Designing a minibinder against a bacterial acylphosphatase

A phenylalanine on a loop is the landmark of this site on the target, a bacterial acylphosphatase. Around it lie a short helix, a loop carrying leucine and methionine, and several charged side chains. The binder is a 77-residue miniprotein.

Target sequence: MIAYRIKVTGRVQGVFFRASTKEKAEDLGIKGLVRNESDGSVLIEAEGEEVLMQEFIEWCQEGPLMARVDHIEKEKIPAQHFESFRVTY

Starting binder: QEYYDDGESEEAFELAKEYGKKLKKVKTLKQARKLMELARKKHPDIYKAIAEKLLNKKDKLPFVDPEFEKEGKEALQ

Modelled complex:
Amino acid sequence: MIAYRIKVTGRVQGVFFRASTKEKAEDLGIKGLVRNESDGSVLIEAEGEEVLMQEFIEWCQEGPLMARVDHIEKEKIPAQHFESFRVTY
Amino acid sequence: QEYYDDGESEEAFELAKEYGKKLKKVKTLKQARKLMELARKKHPDIYKAIAEKLLNKKDKLPFVDPEFEKEGKEALQ
Repeated sequence: MIAYRIKVTGRVQGVFFRASTKEKAEDLGIKGLVRNESDGSVLIEAEGEEVLMQEFIEWCQEGPLMARVDHIEKEKIPAQHFESFRVTY
Repeated sequence: QEYYDDGESEEAFELAKEYGKKLKKVKTLKQARKLMELARKKHPDIYKAIAEKLLNKKDKLPFVDPEFEKEGKEALQ
């Protein structure tokens, strides 16, 4: 079990990023949350199995078709014990 | 509805996902041109997104040539 806080910067809001992130996380069995930030970024907190988390982070570097991801910033965090993956505000 | 941004719809999301899957299967220049042409006439926003991804792939498509890059750059204008 490993957990990260991920900040995604670029053209990432209004491009289905949050919906796509939830779908991808559920496919990989990853729990957490995703939200839009007021500075135009997308914030993700995610936890799951280490190998699947690596796949998830790699996906975040590209995002969905309509997104242009310019940069991601990740920080290892303590496990939060999320019960699901949720879109929040 | 609950997990879409303003101006997003489930129909638009499903369409974008469909084209995203098609793009991941592209392995040749001919396939890339065919996919872009399919999107150009019907879905200009998807066409621009595909062009952007293809131009930014750098190391994923071993067949990029100057004519294709020109077409991609024109699509982004």

All structures here are predicted, and every binding outcome is computed from them rather than measured. Each design changes the running best, initially the starting binder, and is compared with it.

Design 1. In the binder's opening loop, D5 forms a salt bridge with target R18 and hydrogen bonds with G14 and N36, while E8 hydrogen-bonds to the backbone of target V15 and F16. What is the effect of D5A/E8F on binding? Prediction: negative. A5 makes no lasting contact, F8 only rests against target F16, and the binder shifts, losing contacts elsewhere. Neither new side chain can hydrogen-bond, which probably costs the loop its anchorage.

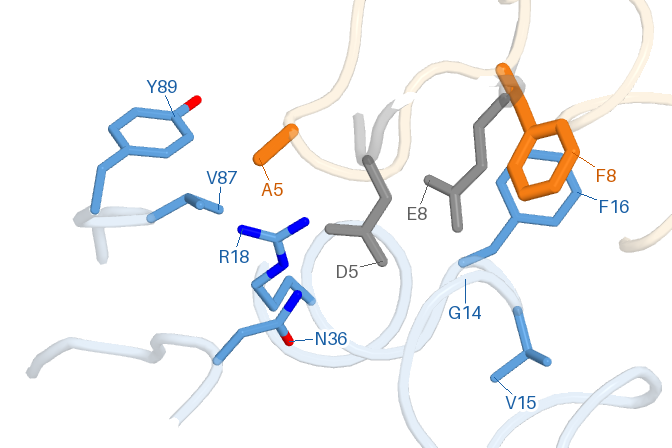
D5A/E8F near target G14, F16, R18 and N36, with old side chains gray, new ones orange and target residues blue. These views use one predicted model apiece and draw its polar contacts as dashes; the text goes by what most predictions agree on, which may be fewer bonds.

Design 2. Binder G20, in helix 1, grazes target L65, and E52, in helix 3, pairs with target R11 and lies against R68. Would G20R/E52L help or hurt? Prediction: hurt. R20 gains a salt bridge with target E62 and contacts with P64 and L65, but L52 keeps only the R68 contact, and binder A16 leaves target F16. Losing an acid beside two arginines may outweigh the gains, though the bulk of R20 could also be responsible.

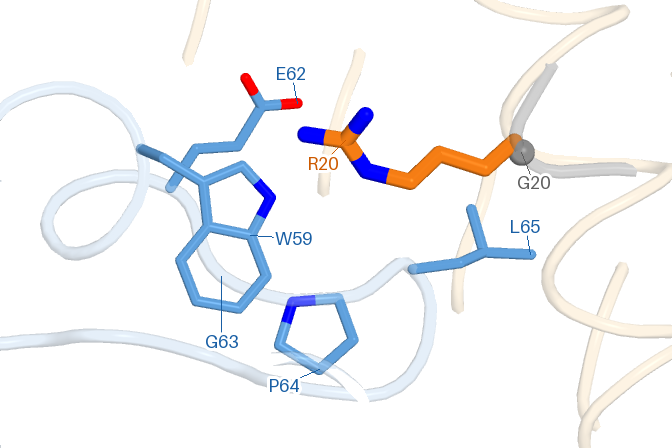
G20R with target E62, P64 and L65.

Design 3. Binder Y4, in the opening loop, lies against target F16, while L38, in helix 2, has no regular contact with the target. What is the verdict on Y4F/L38K? Prediction: favourable, with better binding. F4 touches target A19 as well as F16, binder Y3 gains target K22, and K38 stays off the interface. A ring without a hydroxyl may suit this nonpolar patch, but neither change is tested alone. Both enter the running best.

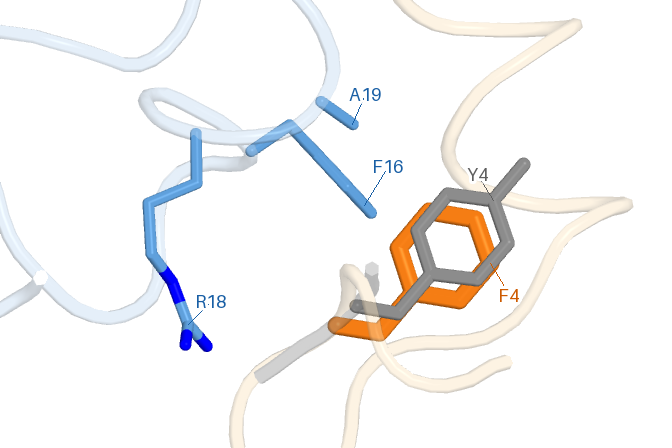
Y4F with target F16, R18 and A19.

Design 4. In helix 3, binder I50 brushes target L65. K53 lies along L65, pairs with target E62 and hydrogen-bonds to the backbone of E62, P64 and A67. How does I50Y/K53W affect binding? Prediction: strongly negative. The model cannot place the binder reliably, so the new contacts are unknown. Tryptophan probably cannot replace a lysine tip that serves several backbone oxygens at once, and tyrosine may add crowding.

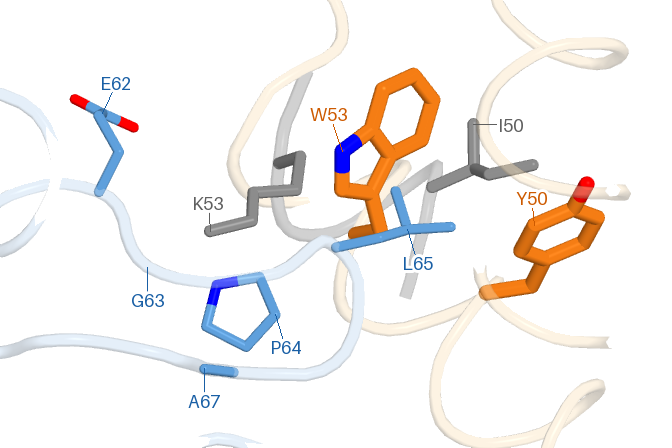
I50Y/K53W with target E62, P64, L65 and A67.

Design 5. Binder N56, further along helix 3, makes only glancing contact with target R68. Does N56Q help or hurt the interaction? Prediction: it helps. Q56 hydrogen-bonds to the backbone of target V69, on a strand. One extra methylene apparently brings the same amide group within reach. This single change joins the running best.

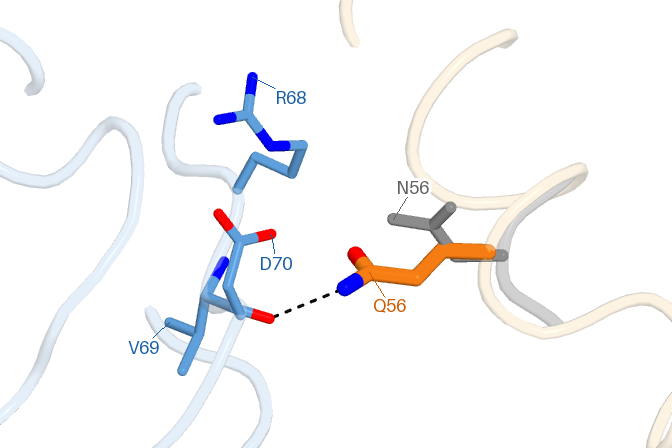
N56Q with target R68, V69 and D70.

Design 6. Binder F13, in helix 1, sits against target F16, A19, S20 and E23. What is the verdict on F13N? Prediction: very unfavourable, with much weaker binding. No dependable bound arrangement emerges. A small polar amide presumably cannot fill the space or bury the surface that the aromatic ring does.

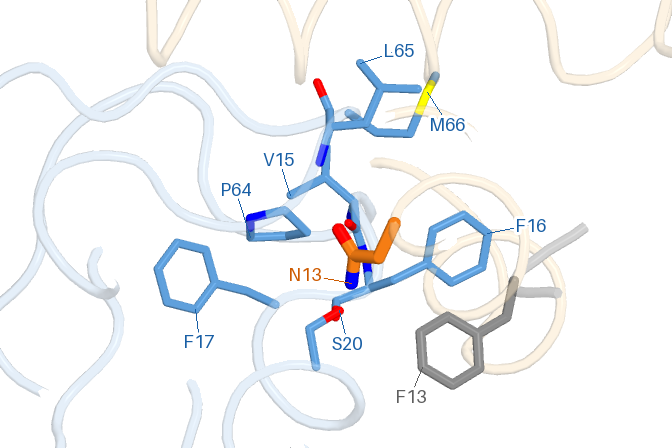
F13N laid onto the earlier design's pose, with target F16, S20, L65 and M66.

Design 7. Binder D5 engages target G14, R18 and N36, and S9, in the same loop, just reaches target F16. What effect does D5E/S9T have? Prediction: neutral. E5 retains the salt bridge and both hydrogen bonds, and T9 is as peripheral as the serine. The loop seems able to accommodate a longer acid. The running best is unchanged.

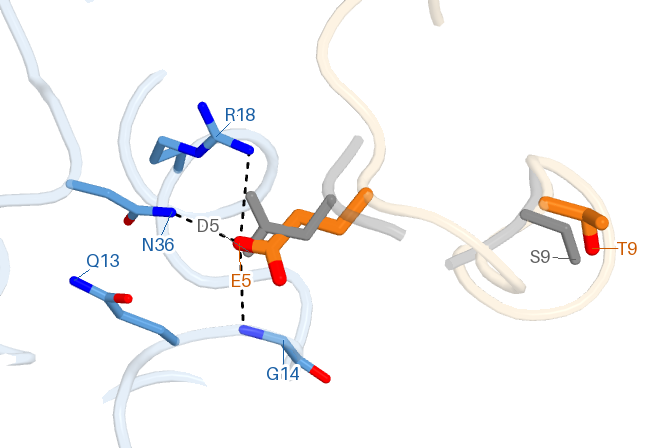
D5E/S9T with target Q13, G14, R18 and N36.

Design 8. Binder E2, near the chain's start, makes a backbone hydrogen bond with target Y89, and D5 has the same partners as before. Would E2H/D5E help or hurt? Prediction: neither, really. H2 loses the Y89 bond and skims target A19, while E5 keeps the polar contacts and lies against target Q13 and R18. Either the Y89 bond matters little or the two changes offset each other. Neither is kept.

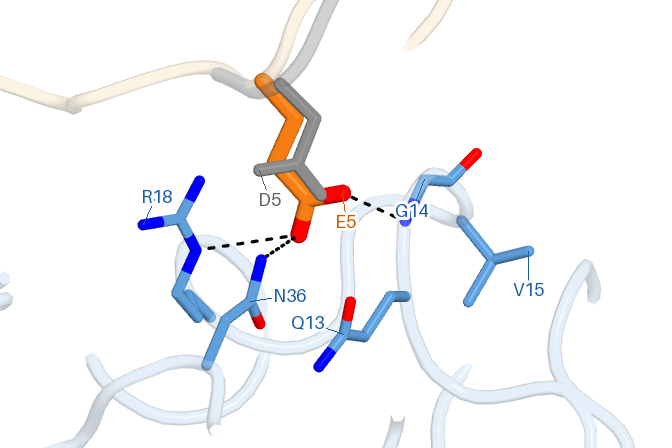
D5E with target Q13, G14, R18 and N36.

Design 9. Binder I50 lightly touches target L65, and E52 now forms salt bridges with both target R11 and R68. What is the verdict on I50V/E52D? Prediction: unfavourable, with far weaker binding. V50 settles against L65, but D52 reaches only R11. Binder A16 loses target M66, and binder K53 loses some of its hold on target E62 and P64. Aspartate is probably too short to span both arginines, although the valine may share the blame.

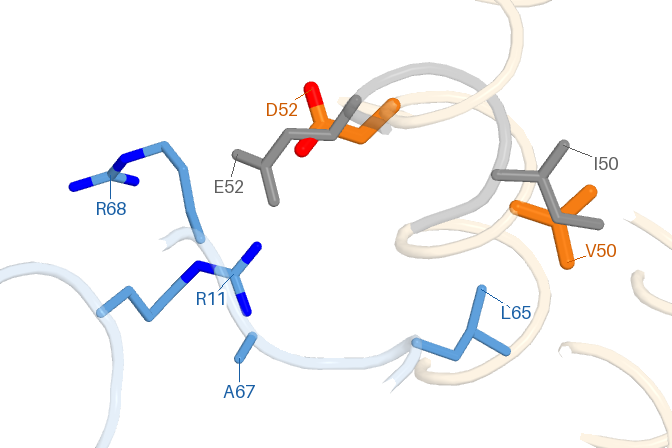
I50V/E52D with target R11, L65, A67 and R68.

Design 10. Binder D5 still meets target G14, R18 and N36, whereas G72, in helix 4, has no persistent target contact. What does D5E/G72L do to binding? Prediction: the effect is positive. E5 lies against R18 and keeps that salt bridge but loses the hydrogen bonds, and L72 stays clear of the target. The contacts do not explain the gain. Both earlier designs with D5E come out level, so leucine may be steadying the helix better than glycine, but this is untested alone. Both changes are carried forward.

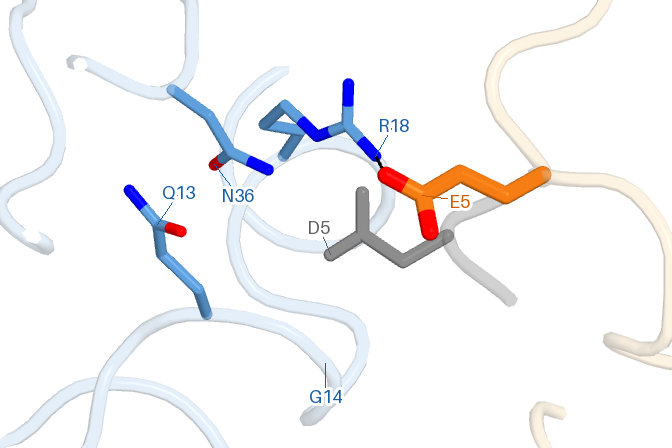
D5E with target Q13, G14, R18 and N36.

Design 11. Binder E2 has its backbone bond to target Y89, and Y3 rests on target K22 and V87. Is E2F/Y3F a help or a hindrance? Prediction: neither. F2 scarcely reaches target A19, F3 contacts V87 and Y89, and binder F4 slips off A19. The end of the loop appears to trade one set of contacts for a comparable one. The running best stands.

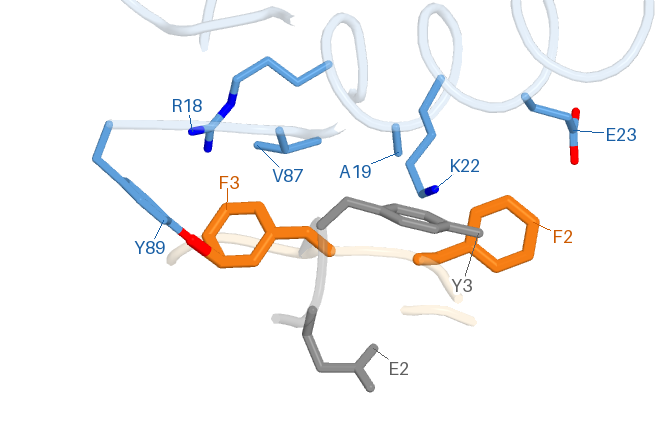
E2F/Y3F with target A19, K22, V87 and Y89.

Design 12. In the running best, binder F13 covers target F16, A19 and S20. What is the verdict on F13Y? Prediction: neutral, with binding essentially unchanged. Y13 keeps all three contacts and adds hydrogen bonds to target E23 and the A19 backbone. These may merely repay the cost of taking the hydroxyl out of water. Set beside F13N, this suggests that the ring is what counts. F13 stays.

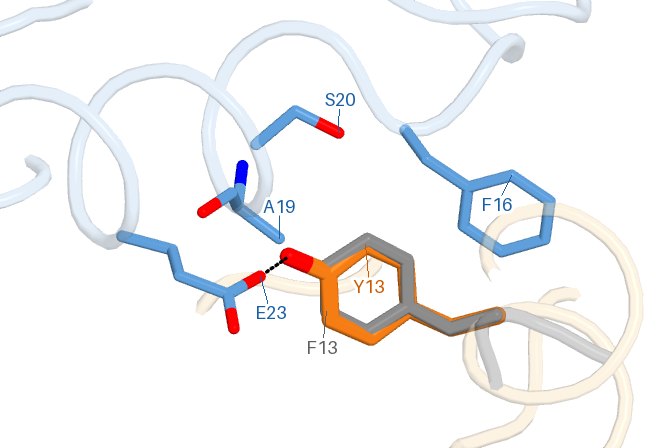
F13Y with target F16, A19, S20 and E23.

Design 13. Binder K24, in helix 1, holds no consistent contact with the target. What is the effect of K24D? Prediction: neutral. D24 sits near the like charge of target E62 with no evident penalty, perhaps because water screens charges at the rim of the interface. The change is not adopted.

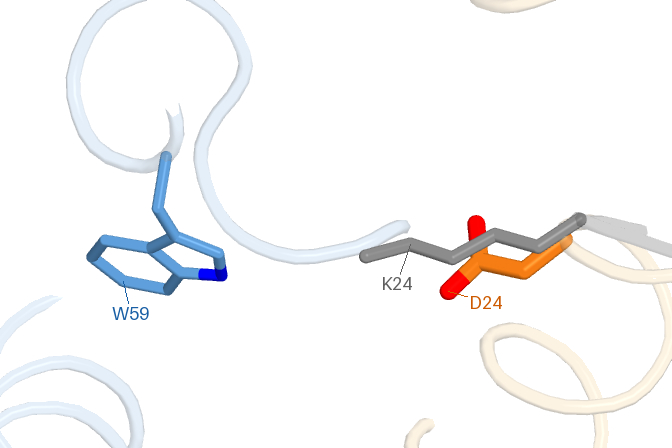
K24D with target W59.

Design 14. Binder Y3 lies on target K22 and V87, and A49, in helix 3, nestles against target L65 and M66. Would Y3F/A49E help or hurt? Prediction: hurt, badly. E49 keeps both neighbours and pairs with target R11, but F3 comes away from the target, binder F4 loses target A19, and binder Q56 loses its bond to target V69. Since Y3F is tolerated in design 11, the likelier cause is a larger, charged side chain wedged against a nonpolar patch.

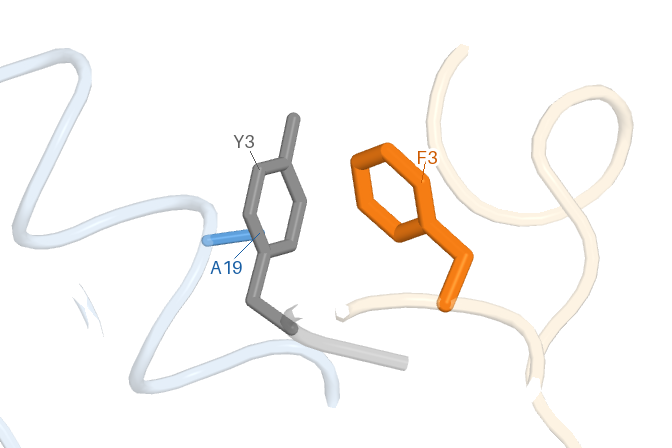
Y3F near target A19, with the old binder laid onto the new pose.

Design 15. Binder E2 bonds through its backbone to target Y89, and A49 again sits against target L65 and M66. What is the verdict on E2K/A49H? Prediction: unfavourable, with much weaker binding. K2 has no stable contact, while H49 still touches L65 and M66. Nearby, binder I46 gains L65 and binder D45 loses M66. Other replacements of E2 appear in neutral designs, so suspicion falls on the bulk at position 49, though it is not isolated.

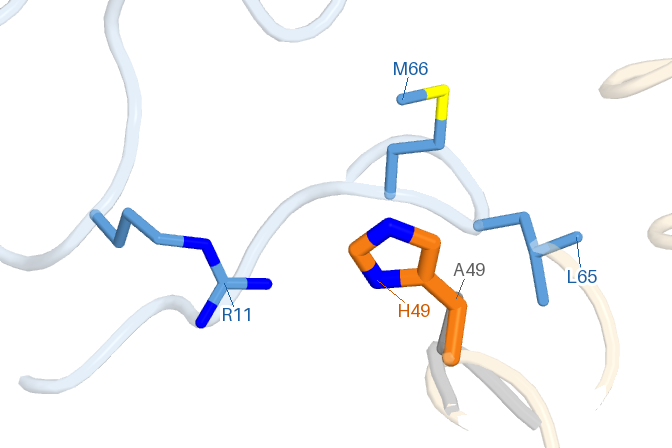
A49H with target R11, L65 and M66.

Design 16. Binder Y3 contacts target K22 and V87, and K57, in helix 3, forms a salt bridge with target E62. What effect does Y3R/K57R have on binding? Prediction: neutral. R3 moves to target A19 and pairs with E23, while R57 preserves the E62 bridge and lies closely against that residue. Position 3 seems to swap packing for a charge pair, and position 57 to accept either base. Neither change is kept.

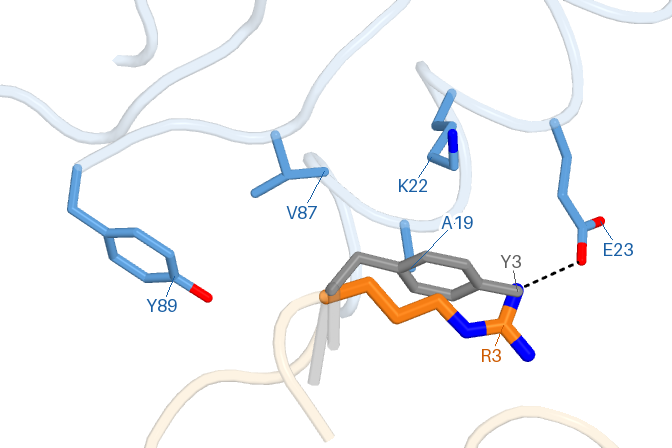
Y3R with target A19, K22, E23, V87 and Y89.

The best design overall is design 10, which carries Y4F/D5E/L38K/N56Q/G72L. It is predicted to bind far better than the starting binder, and its interface is modelled with confidence.

Final binder: QEYFEDGESEEAFELAKEYGKKLKKVKTLKQARKLMEKARKKHPDIYKAIAEKLLQKKDKLPFVDPEFEKELKEALQ

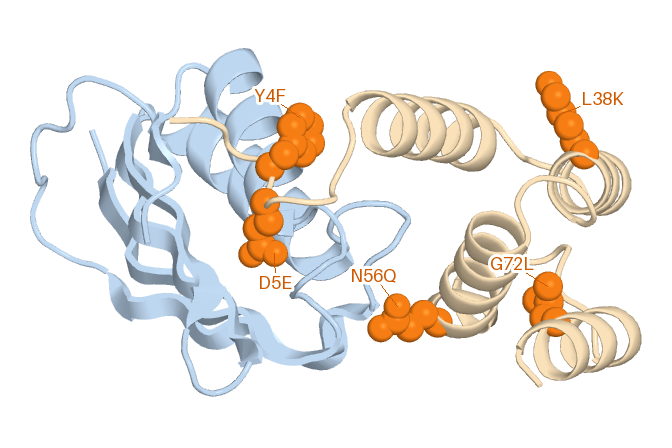
The final complex, with the target pale blue, the binder pale orange and side chains that differ from the start as orange spheres.

What does this target want from a binder? Around target F16 and A19, the predictions favour aromatic rings: phenylalanine or tyrosine at binder position 13, and phenylalanine at 4. They favour an acid at binder position 5, facing target R18.

Along helix 3, they favour a small alanine at 49 against target L65 and M66, a glutamate at 52 long enough for target R11 and R68, and a lysine at 53 for the backbone of target E62, P64 and A67. Glutamine at 56 reaches the backbone of target V69, and either lysine or arginine at 57 meets target E62. Binder positions 2, 3 and 24 look more forgiving.

The predictions argue against a small polar residue at 13, bulk at 49 or at 50 and 53 together, a shortened or uncharged side chain at 52, and removing the acids at 5 and 8 together. Apart from the one at position 13, these warnings all rest on paired changes. A new salt bridge or hydrogen bond does not by itself promise better predicted binding, especially when established contacts loosen to make room for it.